The starting design is an antibody Fv that sits across a helix and the N-terminal loop of a PqqD family protein from unclassified Theionarchaea.

Target: MKQDTSLSLVKQVRIREEEFGAIVYDFVKEKAIAVNKTGLSILNLLEERNYTIDQLTEELSRRYKGDVSVIRNHVIAFVERMLEAGIIEGGNGNEQE

Starting design: VH: EVKLLESGPGLVQPSQTLSLTCTVSGFSLTKFAVSWVRQPPGKGLEWIAAISSSGSTYYNSALKSRLSINRDTSKSQVFLKMNSLQTEDTAIYFCTRHPLNIHLDYWGPGTMVTVSS VL: DIQMTQSPPSLSASLGDKVTITCQASQDISYYLAWYQQKPGKAPRQLIRYTSLRSLGTPSRFSGSGSGRDFSFSISNVASEDIASYYCLQGYSGYTFGAGTKLEIK

Structure prediction before any mutation:
């Protein structure tokens, strides 16, 4: 059985766009994190709906030139940082029950 | 600072049930999955069980009939139970965290379990 | 169940050599492969995840490549601190470690 983690933006964060990318504020933890323009693109996608790593990579591949594996590695690294910061969470599609 | 620490009985007899505890700190069990991995002395690594952030359980198919993994999220503990111990179950048992599939990023130091009469 | 065939089981190298370890999966696992280093008496340390992404603190002389069923891990400019056992791990469906490769320096 494939394991493909579905990712979602946590409810308590707000995203403020800036020239460099964005500031992400977590109202529960009272912390702010800066992200670059690529990171903002990923967070905007997650604000709309849930995505897997592969789905995020596909969307970014339409916007950015480059090897798909390089884009995927950037997505993975960003997602890992956001999971650690608690800005996104890994879900298995709890809405499917 | 993410930490995982295994605790267990050390020496056990054949046919008994092994009970191991992984105590975690620096993250929530509702946000990250935890796996158990074992290594017999002088041998390779073997993944044995996992519990996801949602509480779903996964087992190595060769061992599944003897294994049970559970957790108490309020105590930050993950439990592994293995029935019908044999001498071949002698190993160092590690618990390890993964935020994403395949990303076992933090490991405990391991606890030695010796199954001997 | 997915089987992982890791080769070679042991490897002897001189300092400065390039060495390559392979893992072959019994089915397509896409890019869900990681490489771990383990020194005696220690927990494993992840060096590479998702086939080619170096984990934090992994020196650039370590690299990974492959896709589908066939994966390679290379150490360029082998150093004495690289004496260890190396394991691949698939995470596509369940988790399966390769049998390991013991690297020795001659």
């Amino acid at each position: 059985m494939k394991q493909d983690t579905s990712l979602s933006l946590v409810k308590q964060v707000r995203i403020r766009e800036e020239e460099f990318g964005a500031i992400v504020y977590d109202f529960v933890k009272e912390k702010a994190i800066a992200v670059n323009k690529t990171g903002l693109s990923i967070l905007n996608l997650l604000e709309e709906r849930n995505y897997t790593i592969d789905q995020l990579t596909e969307e970014l591949s339409r916007r950015y030139k480059g090897d798909v594996s390089v884009i995927r590695n950037h997505v993975i690294a960003f997602v890992e940082r956001m999971l650690e910061a608690g800005i996104i969470e890994g879900g298995n599609g709890n809405e499917q029950e | 600072e993410v930490k995982l620490l295994e605790s267990g009985p050390g020496l056990v007899q054949p046919s008994q049930t092994l009970s191991l505890t992984c105590t975690v700190s620096g993250f929530s069990l509702t946000k990250f999955a935890v796996s158990w991995v074992r290594q017999p002395p002088g041998k390779g690594l073997e993944w044995i069980a996992a519990i996801s952030s949602s509480g779903s359980t996964y087992y190595n198919s060769a061992l599944k009939s003897r294994l049970s993994i559970n957790r108490d999220t309020s105590k930050s503990q993950v439990f592994l139970k293995m029935n019908s111990l044999q001498t071949e179950d002698t190993a160092i048992y590690f618990c390890t965290r993964h935020p994403l599939n395949i990303h076992l990023d933090y490991w405990g130091p391991g606890t030695m379990v010796t199954v001997s009469s | 169940d997915i089987q992982m065939t890791q080769s070679p089981p042991s490897l002897s190298a001189s300092l400065g050599d390039k060495v390559t370890i392979t893992c072959q999966a019994s089915q397509d696992i896409s890019y869900y492969l990681a490489w771990y280093q383990q020194k005696p008496g220690k927990a494993p340390r992840q060096l590479i995840r998702y086939t080619s992404l170096r984990s934090l603190g992994t020196p650039s002389r370590f690299s990974g490549s492959g896709s589908g069923r066939d994966f390679s891990f290379s150490i360029s400019n082998v150093a004495s601190e690289d004496i260890a056992s190396y394991y691949c791990l698939q995470g596509y469906s369940g988790y399966t470690f390769g049998a390991g490769t013991k690297l020795e320096i001659k």

All structures and binding changes here are computational predictions, unconfirmed by measurement. Numbering runs sequentially along each chain, and binder residues are labelled heavy or light.

Along the helix, heavy L100 rests against target V79 and L83, while light Y50 and L53 cover target I76. Light R49 and heavy R97 form salt bridges with target E80 and E84, respectively. Light CDR3 meets the target's N-terminus.

Heavy P99E puts an acid in CDR3, where the proline grazes target L83. Predicted binding is far weaker than for the starting design. The variant cannot be placed reliably, possibly because the carboxylate is repelled by target E80 and E84.

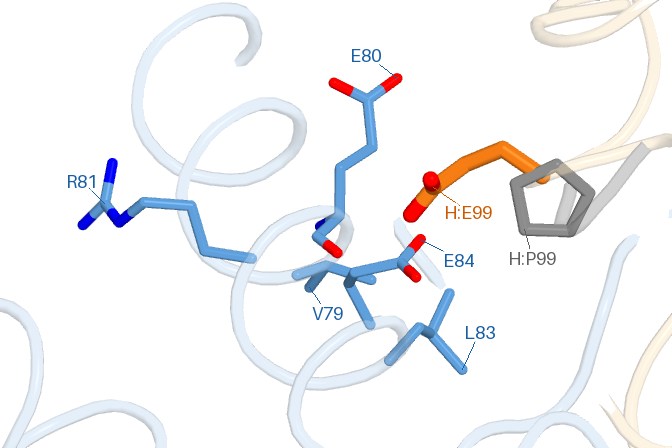
Heavy P99E overlaid on the parent's pose near target E80, L83 and E84, with the old side chain gray, the new one orange and target residues blue. Each close-up shows one of several predicted models, with close polar atoms joined by dashes; a bond that most other predictions lack is treated as absent in the text.

Heavy S52W enlarges a CDR2 serine that has no consistent target contact. This is predicted to boost binding, and the variant becomes the parent. The indole lies against target N92 and G93, probably spanning a gap that serine cannot. The light chain also gains contacts with target K2 and Q3.

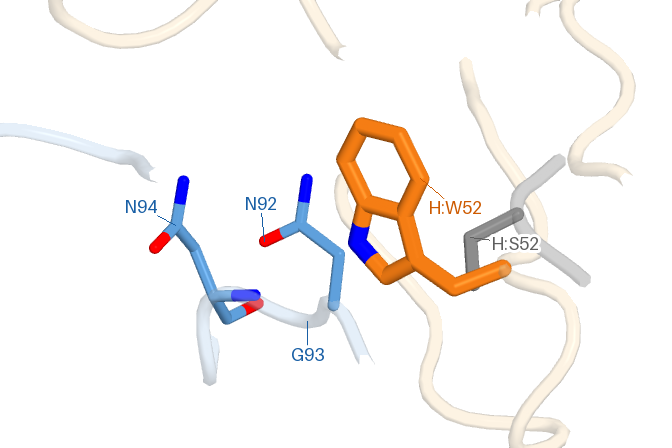
Heavy S52W with target N92, G93 and N94.

Heavy P99V replaces the CDR3 proline, now in faint contact with target T5 and L83. The variant is a better predicted binder and is carried forward. The pose shifts, bringing heavy V99 and L100 against target E80. A compact, uncharged side chain may fill this space while freeing the backbone from proline's ring.

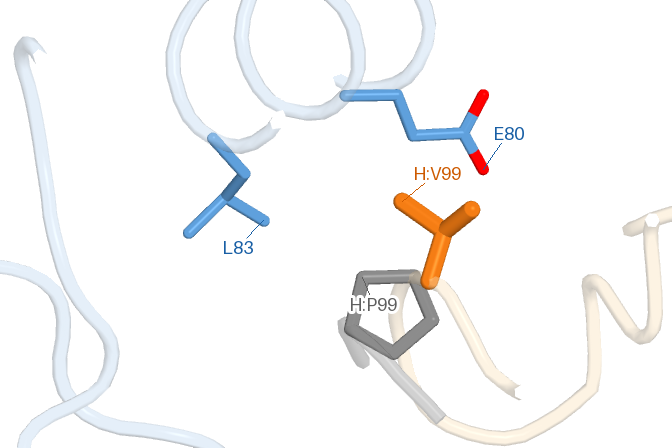
Heavy P99V with target E80 and L83.

Light G91S adds a side chain to a CDR3 glycine whose backbone hydrogen-bonds to target Q3. Predicted binding is essentially unchanged, so the parent stays. In a shifted pose, the backbone bonds to target K2 instead, and contacts gained and lost around target E80 appear to cancel.

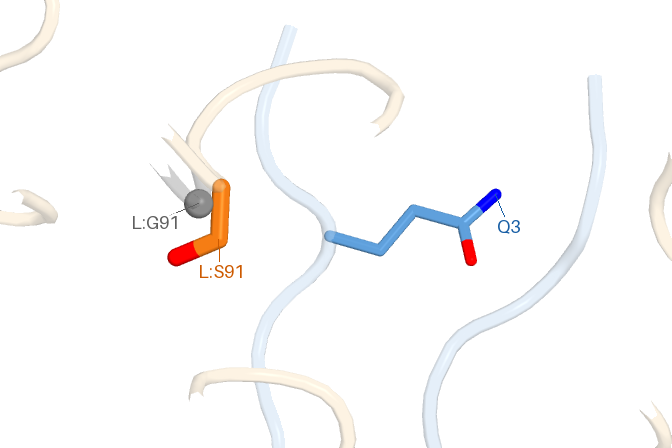
Light G91S beside target Q3.

Heavy V99Y/light Y32H changes the valine lying against target E80 and a CDR1 tyrosine that skims target Q3 and D4. The pair is predicted to weaken binding greatly. The Fv moves, heavy Y99 meets target L83, and light H32 only brushes target D4 and D54. Heavy F32 and light S52 lose their contacts with the helix. Tyrosine may be too bulky at heavy 99, though either mutation could be responsible.

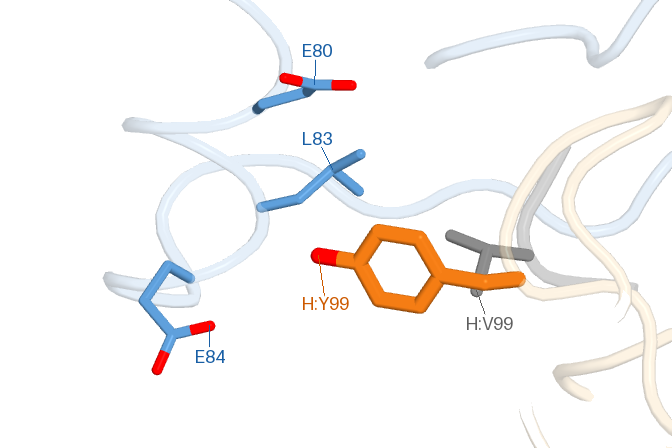
Heavy V99Y near target E80, L83 and E84, with the parent overlaid on the new pose.

Light Y32F removes just the hydroxyl from that tyrosine beside target Q3 and D4. The variant is predicted to bind about as well as the parent and is not kept. The ring still grazes target Q3, suggesting that the hydroxyl contributes little in this parent.

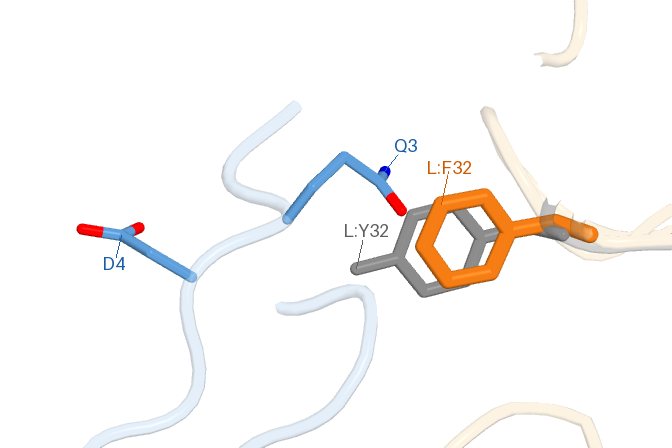
Light Y32F with target Q3 and D4.

Light Y31R/Y92D swaps two aromatics for charges. Light Y31 hydrogen-bonds to target D54 and leans on target R72, while light Y92 lies along target K2 and bonds through its backbone to target Q3. The result is a much poorer predicted binder. Light D92 forms a salt bridge with target K2, but light R31 presses against the equally positive target R72. Repulsion and the loss of both rings plausibly outweigh the new bridge.

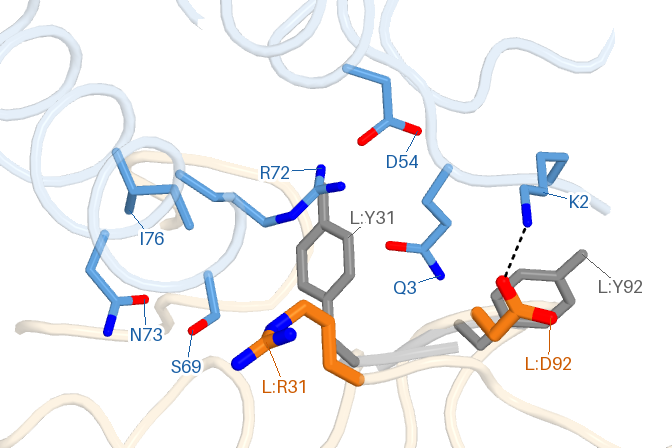
Light Y31R/Y92D with target K2, Q3, D54 and R72.

Light L53V shortens the CDR2 leucine that covers target N73 and I76. Predicted binding is weaker. Valine still touches target N73 but no longer reaches I76, so leucine's extra length probably supplies useful hydrophobic contact.

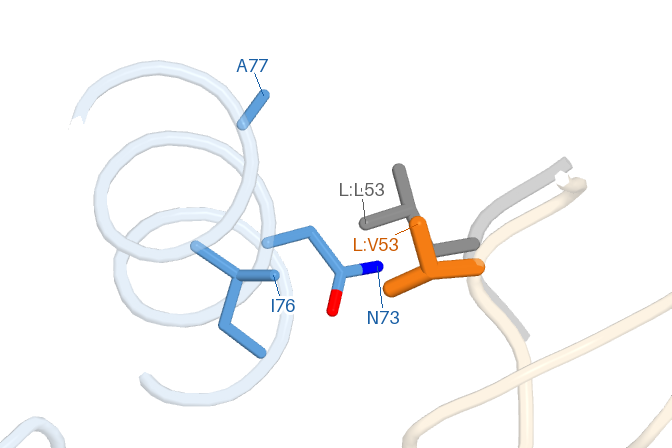
Light L53V with target N73, I76 and A77.

Light Y92H/Y95P alters two CDR3 tyrosines, the first contacting target K2 and Q3, the second just reaching Q3. This variant is predicted to bind worse. Histidine stays against target K2, proline makes no lasting contact, and heavy CDR3 loses contacts with target Q3 and E80. A reshaped light loop may disturb its heavy neighbour, but the two mutations' effects cannot be separated.

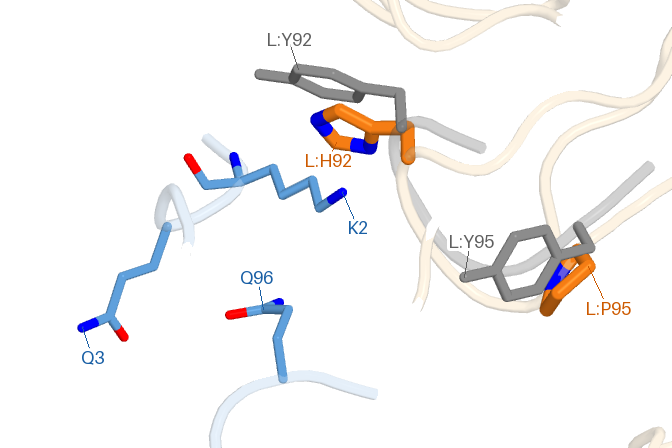
Light Y92H/Y95P with target K2, Q3 and Q96.

Heavy F32Y adds a hydroxyl to the CDR1 ring resting on target E84. The mutation is predicted to diminish binding. A hydrogen bond to target E84 replaces the packing, the pose shifts, and heavy N101 loses its bond to target Q3. Accommodating the hydroxyl seems to cost more than its bond returns.

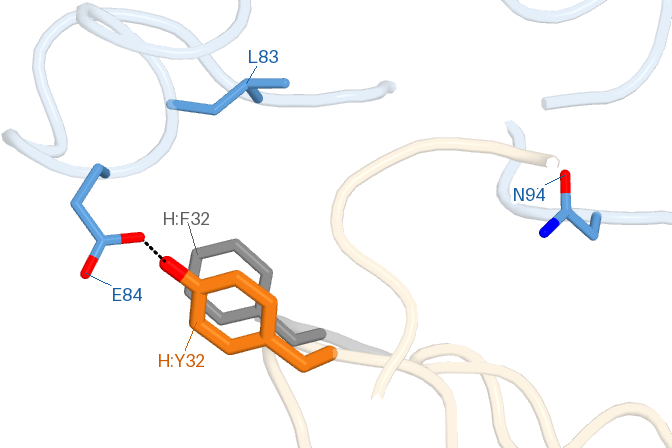
Heavy F32Y with target L83, E84 and N94.

Heavy S54L/Y58F strips two hydroxyls from CDR2, where the serine hydrogen-bonds to target E95 and the tyrosine touches target M1. Predicted binding holds level, and the parent is retained. Leucine lies against target G91 and E95, while phenylalanine only skims target Q3. The added packing may offset the lost contacts.

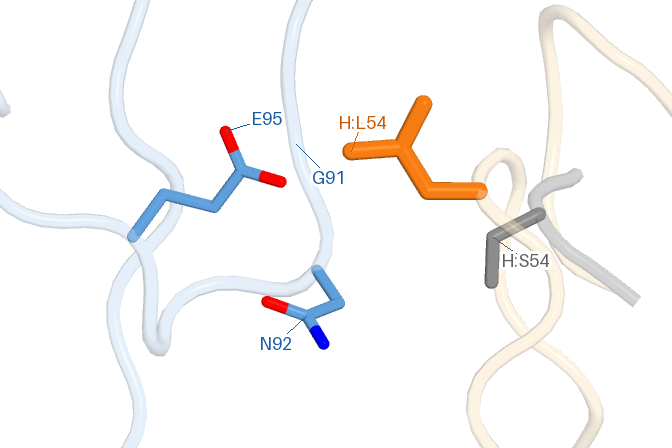
Heavy S54L with target G91, N92 and E95.

Light L53D puts a carboxylate in place of the leucine over target N73 and I76. It gives a poorer predicted binder. Aspartate contacts only target N73, and the Fv shifts, gaining contacts on the target's C-terminal loop while losing some on the helix. As with valine, uncovering target I76 is a likely cause.

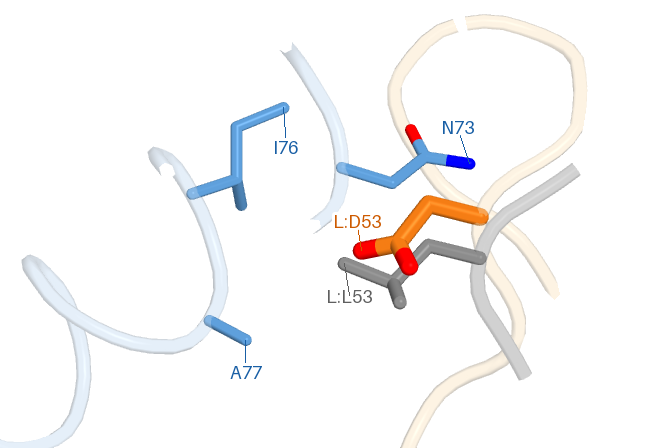
Light L53D with target N73, I76 and A77.

Heavy S53Y/H103N replaces a CDR2 serine bonded to the backbone of target G93 and a CDR3 histidine that both touches and hydrogen-bonds to target E80. Together they are predicted to strengthen binding, making this the new parent. Tyrosine lies on target G90 and bonds to the backbone of target G91, while asparagine preserves the bond to target E80. Glycines leave their backbone accessible, which may suit a flat ring, though neither mutation is tested alone.

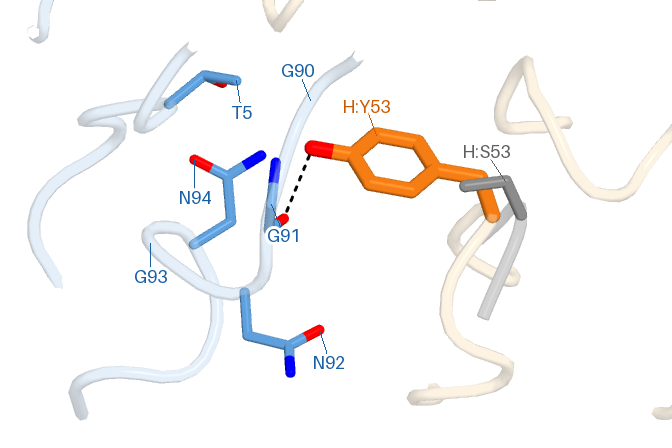
Heavy S53Y with target G90, G91, N92 and G93.

Heavy Y58F/L100R changes the tyrosine on target M1 and the leucine nestled among target T5, V79, E80 and L83. Predicted binding is much weaker, and no dependable pose emerges. Heavy Y58F is tolerated alongside S54L, so the likelier cause is arginine's charge entering a largely hydrophobic site.

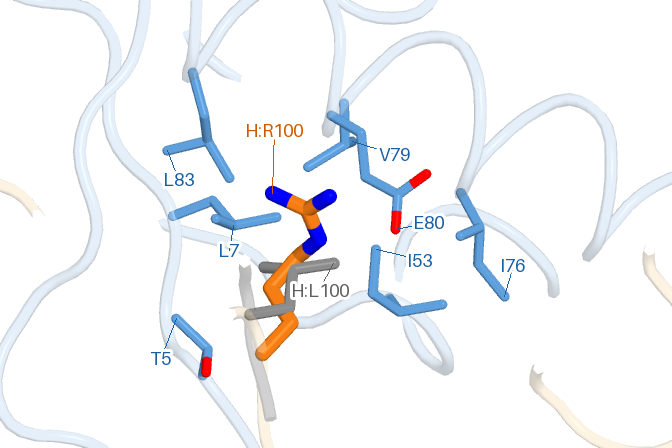
Heavy L100R overlaid on the parent's pose among target T5, V79, E80 and L83.

Heavy K31R exchanges one base for another in CDR1, where the lysine sits close to the like-charged target K29. There is no appreciable change in predicted binding, and the mutation is left behind. Arginine bonds to the backbone of target I88, while heavy L100 loses touch with target T5, perhaps an even trade.

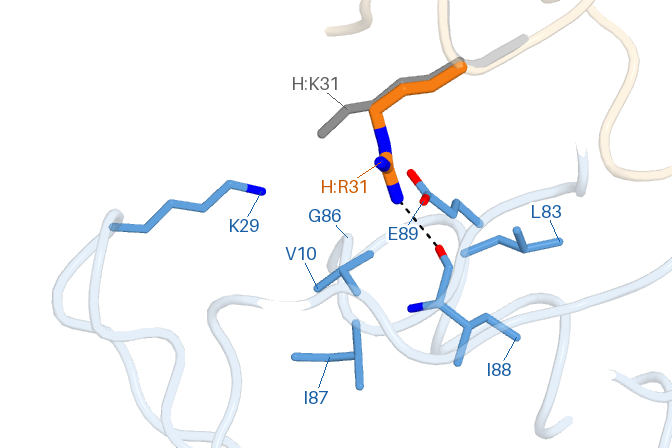
Heavy K31R with target K29, I88 and E89.

The best design overall carries heavy S52W/S53Y/P99V/H103N with the original light chain. It is predicted to bind far better than the starting design, and its interface is modelled with confidence.

Final design: VH: EVKLLESGPGLVQPSQTLSLTCTVSGFSLTKFAVSWVRQPPGKGLEWIAAIWYSGSTYYNSALKSRLSINRDTSKSQVFLKMNSLQTEDTAIYFCTRHVLNINLDYWGPGTMVTVSS VL: DIQMTQSPPSLSASLGDKVTITCQASQDISYYLAWYQQKPGKAPRQLIRYTSLRSLGTPSRFSGSGSGRDFSFSISNVASEDIASYYCLQGYSGYTFGAGTKLEIK

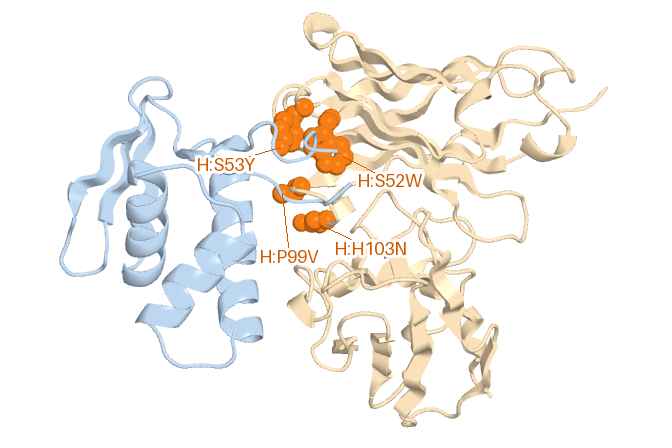
The final complex, with the target pale blue, the binder pale orange and side chains that differ from the start as orange spheres.

Against this target, the predictions favor hydrophobic contact along the helix: leucine at heavy 100 for target V79 and L83, leucine at light 53 to reach target I76, a compact valine at heavy 99 and phenylalanine at heavy 32. The helix's acids, target E80 and E84, keep polar partners in light R49, heavy N103 and heavy R97.

At the edges, the predictions favor retaining tyrosines at light 31 and 92 and placing aromatics at heavy 52 and 53, toward the target's glycine-rich C-terminal loop. Of these, only heavy W52 is tested alone, and it is not among the final model's main contacts. They disfavor an acid at heavy 99, shorter side chains at light 53 and a hydroxyl on heavy F32. Paired mutations also argue against a bulky ring at heavy 99 and arginine at heavy 100 or light 31. A new hydrogen bond or salt bridge is no assurance of better predicted binding when it displaces existing packing.